Reshaping a minibinder for a bacterial DUF3791 protein

The target is a DUF3791 domain-containing protein from bacteria.

Target sequence: MRSEQLEFAIFCIESVAAKLKVNAAKVYVALTEQADILNTYIISEYEVLHTQSKEYIVEDIIDVMQKKGVKL

The starting design, a 75-residue minibinder: SAEERLRRLREALREYYQLLLQALADGNREGAIEAEQKIIELLTQIRASRKGQGQSITVTDMARDAVEERLAVVQ

Modelled complex:
């Protein structure tokens, strides 16, 4: 995984955790468990996603989690 | 050299990014905080080394801001 992808992953995890007021470790598990949203979406779509606003990215990830049935 | 120092700082940063993700995977709250603190320290040093180069660091800035925000809540 490239450094930029690592940085983006950390940004997404920390920002979602801040938005939902949950532990970052719980967010990591939620994003990597069943559907592996971190690798199959966040990292794979890095080139498009990282250009969007923080608010858009956070809301988009939460929406993907809901659509895939991932609960915190 | 300045180039060698910057290379070592970037290598350490990448290692601490990986350590942070591992701490989160393990539920290691104290390890995650320690890694986050090291990441901020390294990013400060890297920014000082890159000051005259004009390089884009947009994703790096996003990560730094998110980590700093989280650390402020914890501390």

Every structure and every effect on binding here is a computer prediction, with nothing measured at the bench.

Is the binder mutant M62V better than the starting design, worse, or a tie? Far worse, by prediction. M62, on the binder's third helix, rests against the target's F8 and F11, and with valine there the binder has no reliable predicted placement. Methionine is long and flexible enough to mold itself around aromatic rings, while a short, branched valine probably cannot reach them as well. The starting design remains the parent, the best design so far and the basis for the next change.

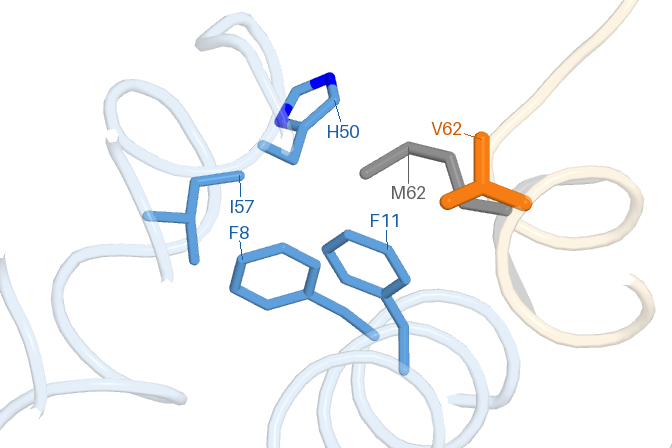
M62V near target F8, F11, H50 and I57, with the old side chain in gray, the new one in orange and target residues in blue. Each close-up shows one of several predicted models, with close polar atoms joined by dashes; some don't hold up in repeat predictions, and the text doesn't count them.

Which way does binding move with V67P? Predicted binding drops steeply. V67, also on the third helix, only grazes the target's I10 and E14, yet the mutant finds no convincing way to dock. The likely trouble is the backbone: proline lacks the amide hydrogen that a helix relies on, and may kink this one.

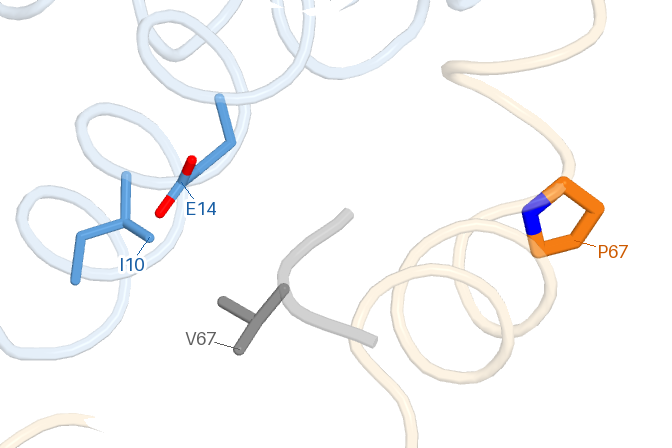
V67P near target I10 and E14, with the mutant laid onto the parent's pose.

What does Y17D do to the interaction with the target? It is predicted to loosen it greatly. Y17, on the binder's first helix, lies against target L6, E7 and I10 and hydrogen bonds to E7. With aspartate, no clear bound arrangement emerges. The change removes a broad ring and puts a negative charge where it could repel E7, and either may contribute.

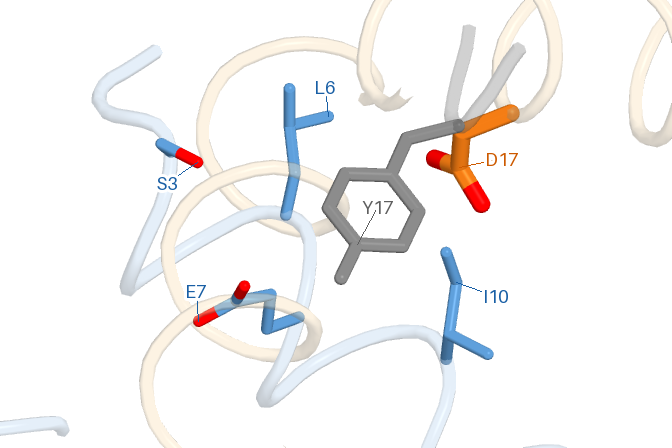
Y17D near target S3, L6, E7 and I10, with the mutant laid onto the parent's pose.

Does Y17K hold the target more firmly than the parent does? No, the modelled hold is far less firm. In place of the tyrosine's contacts with L6, E7 and I10, lysine forms a salt bridge with target E33, and the binder sits differently. Since both charges fare badly here, the tyrosine's packing and hydrogen bond are probably what the mutants miss.

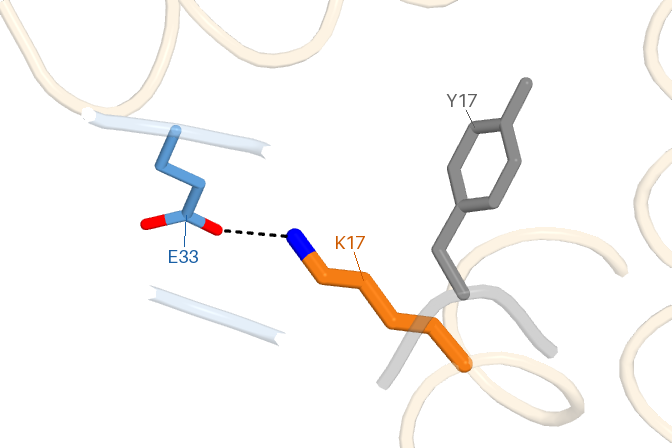
Y17K near target E33, with the parent laid onto the mutant's pose.

Is A63N good or bad for binding? Neither, according to the prediction. A63 on the third helix touches target E7. Asparagine keeps that contact, reaches F11 and hydrogen bonds to its backbone. Elsewhere, binder V67 gains contact with target E14 while binder V59 loses target Y46, among other trades that may cancel out. A tie leaves the parent unchanged.

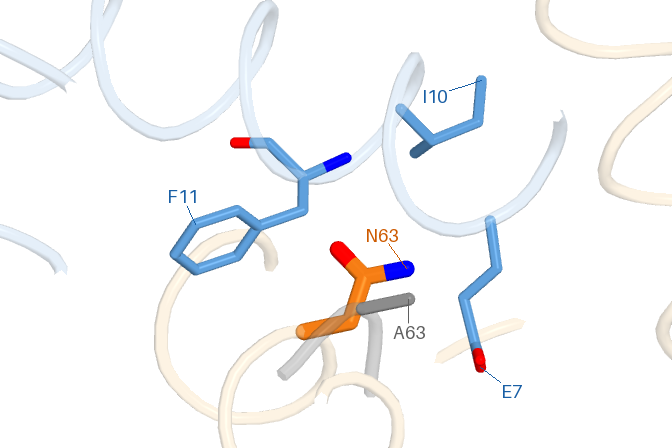
A63N with target E7, I10 and F11.

Better, worse or a tie for T60F? A computed tie. T60 on the third helix both touches and hydrogen bonds to target E7, and phenylalanine keeps only the packing. The binder shifts, so that its Y17 lets go of target L6 and E7 while its R10 forms a salt bridge with E7. That new pairing may help offset the lost hydrogen bonds.

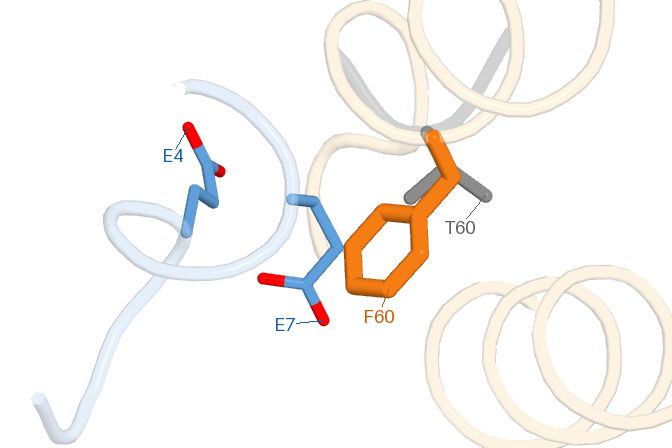
T60F beside target E4 and E7.

In which direction does A63Y take binding? Sharply downward, in the prediction. Tyrosine swaps the alanine's contact with target E7 for one with F11, and binder V59, a helical turn away, loses target E7, F8 and Y46. Given that asparagine is tolerated, the larger ring plausibly pries this stretch of helix away in the parent's present pose.

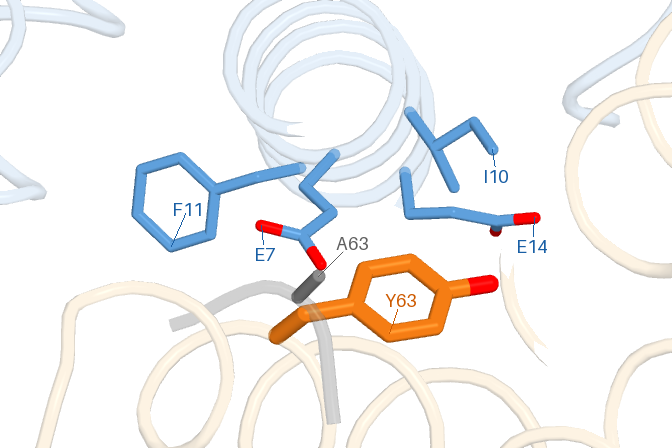
A63Y with target E7, I10, F11 and E14.

How does R5E affect the interaction? It loosens the modelled interaction. Position 5 is on the first helix, and neither residue makes lasting contact with the target. Binder L21 replaces Q18 against target L6, but the contacts do not explain the decline.

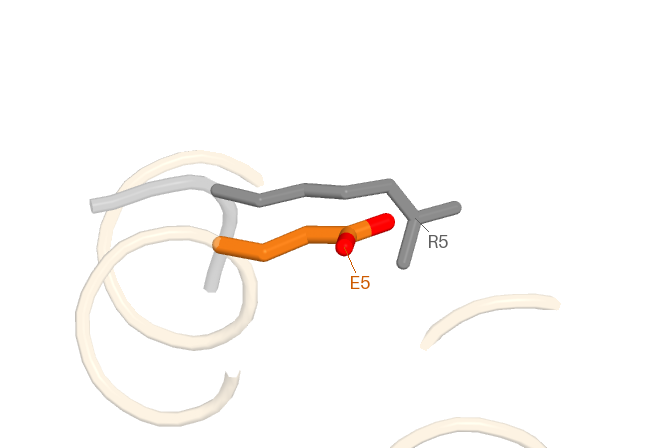
R5E, with no target residue close enough to be drawn.

Is the target bound more firmly with A66M? No, it is expected to be bound far less firmly. A66 on the third helix sits against target F11, and with methionine the binder's placement becomes uncertain. Alanine lets a helix approach an aromatic ring closely, so there may simply be no room for a longer side chain.

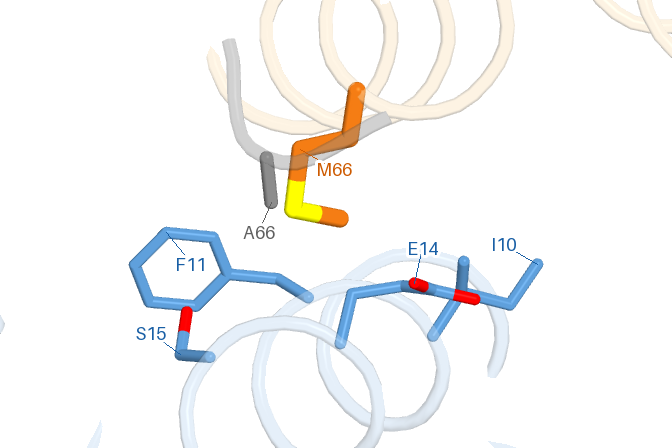
A66M among target I10, F11, E14 and S15.

Good or bad for binding: E69Y? Good, with a large predicted gain. E69 on the third helix forms a salt bridge with target K54, whereas tyrosine settles against target A18 and the binder shifts. On the first helix, L13 now meets target L6 and I10, and R10 meets S3. Meanwhile binder R14 loses its hydrogen bond to the target's M1 backbone, and binder Y17 gives up L6 and its hydrogen bond to E7. A ring suits the small nonpolar surface of an alanine, but the gain may owe as much to the overall reseating. This mutant becomes the parent.

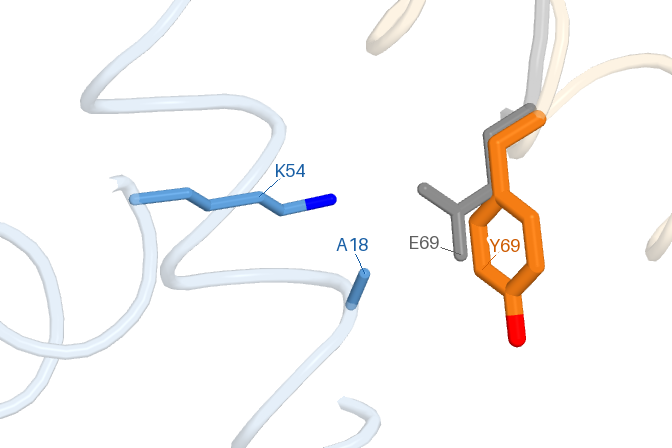
E69Y with target A18 and K54.

Does adding E36Y come out better, worse or tied? Better, as computed. E36 on the second helix holds a negative charge close to target E14. Tyrosine instead leans on E14 and hydrogen bonds to it, which likely turns a repulsion into an attraction. Binder R70 also gains contact with target A17 and A18, though binder V59 loses target Y46. The change is kept, so the parent now carries E36Y and E69Y.

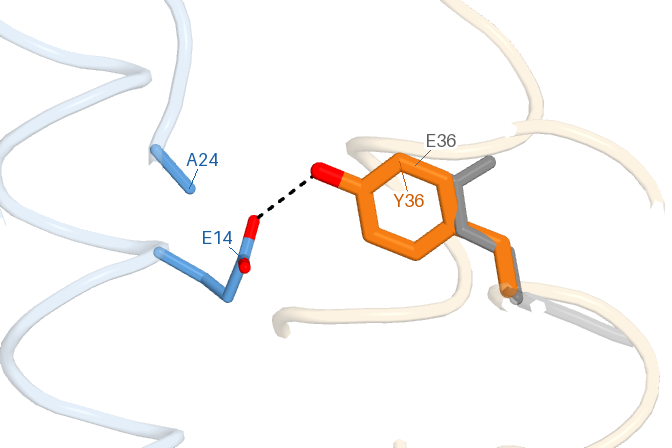
E36Y beside target E14 and A24.

Where does binding go with L24Q? Nowhere; the prediction stays about flat. L24 on the first helix touches target N23 and A24. Glutamine stays against N23 and hydrogen bonds to the backbone of A24 and A25, while binder D65 gains a salt bridge with target K54. These polar contacts may only repay the cost of shedding water, and the parent keeps its leucine.

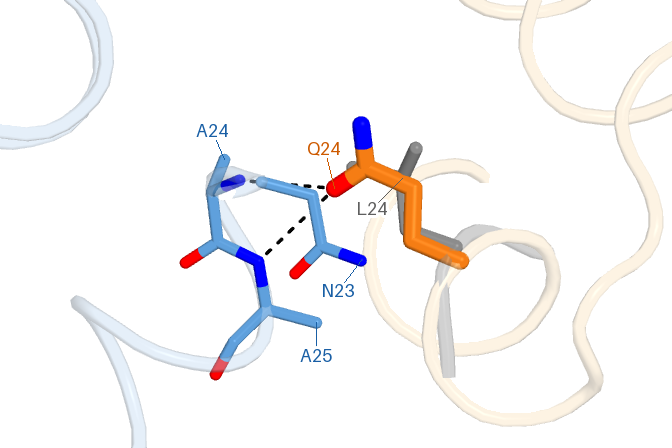
L24Q near target N23, A24 and A25.

What does L24F do to the interaction? Nothing notable; it is predicted to hold. Phenylalanine touches target N23 and A24 just as leucine does. Binder D65 again pairs with target K54, and binder R50 loses contact with target E4. With aliphatic, polar and aromatic residues faring alike, position 24 looks permissive.

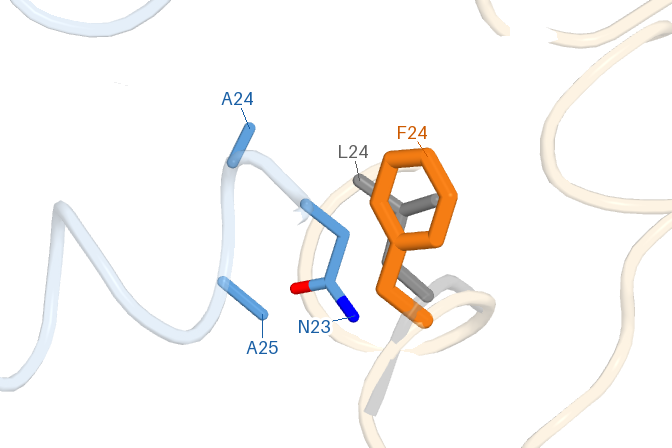
L24F near target N23, A24 and A25.

Does A63Y, made on the current parent, give a firmer grip? No, the modelled grip is about as firm as before. Tyrosine keeps the alanine's contact with target E7 and adds F8 and F11. Binder R50 loses target S3, while binder R10 bonds to S3 and E7. The change is not kept, but it is far less costly than on the starting design, perhaps because the reseated binder has room for the ring. An outcome on one parent need not transfer to another.

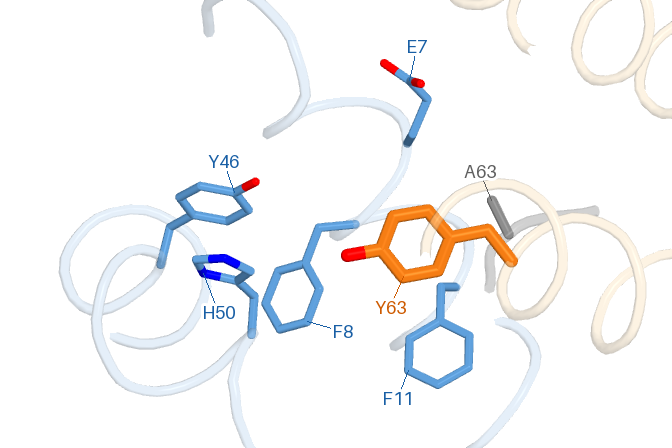
A63Y with target E7, F8, F11, Y46 and H50.

Is R50K good or bad for binding? It is predicted to be neither. R50 on the second helix touches target S3 and E4, hydrogen bonds to S3 and forms a salt bridge with E7. Lysine drops S3 but pairs with both E4 and E7, and binder R10 picks up a hydrogen bond to S3, which looks like an even exchange.

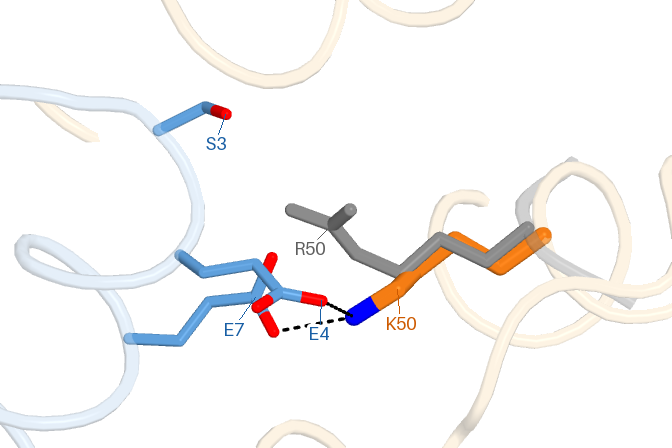
R50K facing target S3, E4 and E7.

Would you call V59Q better, worse or a tie? The prediction is a tie. V59 on the third helix nestles among target E4, E7, F8 and H50. Glutamine retains only E4 and H50, and binder M62 loses target F8. The contacts do not explain why these losses cost so little.

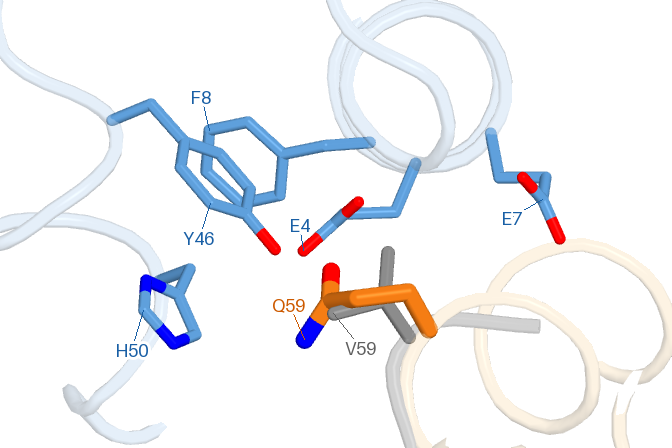
V59Q among target E4, E7, F8, Y46 and H50.

Which way does R50D move binding? Computed binding stays about level. Aspartate gives up the arginine's bonds to target S3 and E7 and sits near the like charge of E4. However, binder R10 forms a salt bridge with E7 and binder V59 regains target Y46, which may compensate. Together with the lysine mutant, this suggests that R50 is replaceable despite its many contacts.

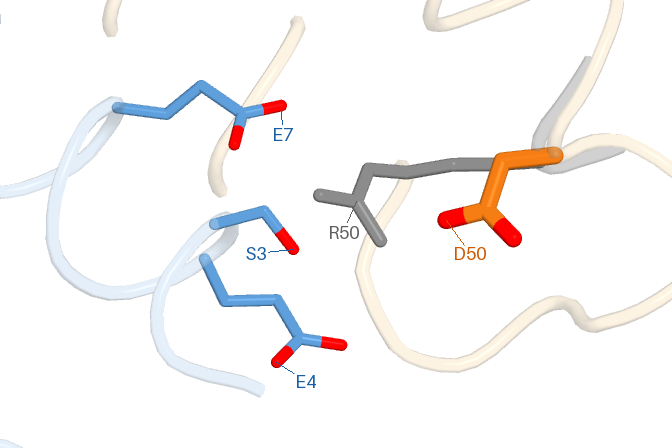
R50D facing target S3, E4 and E7.

The best design overall carries E36Y and E69Y and is predicted to bind far better than the starting design, with a confidently modelled interface.

Its sequence: SAEERLRRLREALREYYQLLLQALADGNREGAIEAYQKIIELLTQIRASRKGQGQSITVTDMARDAVEYRLAVVQ

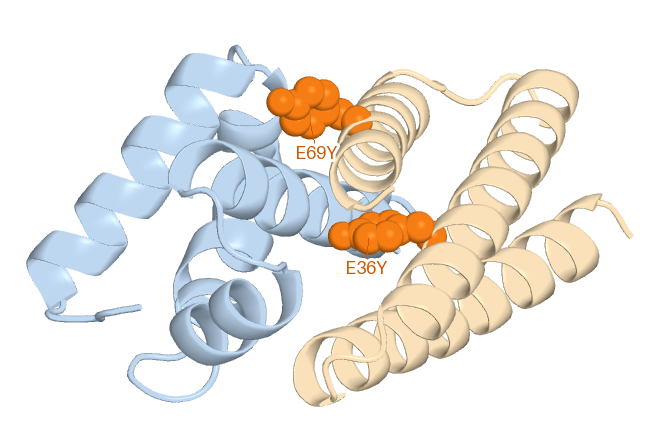
The whole final complex, with the target in pale blue, the binder in pale orange and the side chains of Y36 and Y69 as orange spheres.

So what does this target want from a binder? The predictions favor close nonpolar packing along the target helix that carries L6, F8, I10, F11 and A18. On the binder's third helix, that means a long, flexible M62 against F8 and F11, a small A66 against F11, and a tyrosine at 69 over A18, the change with the largest predicted benefit. From the binder's first helix, L13 covers target L6 and I10, while the aromatic Y17 ends up against I10, I13 and E14.

Around the target's E14, the predictions favor hydrogen bond donors over a like charge. Binder Y17 and Y36 both bond to it, and R70 adds a salt bridge. Target E7 is met by binder R50 and T60, but each can be replaced at little predicted cost, possibly because R10 can step in. Binder positions 24 and 59 also accept the substitutions tried.

The changes to avoid, at least as modelled on the starting design, are a charged residue at 17, a short branched one at 62, a long one at 66, proline within the third helix and, for unclear reasons, glutamate at 5. A large ring at 63 is costly on one parent and tolerated on another, so it is best judged in the design that will carry it.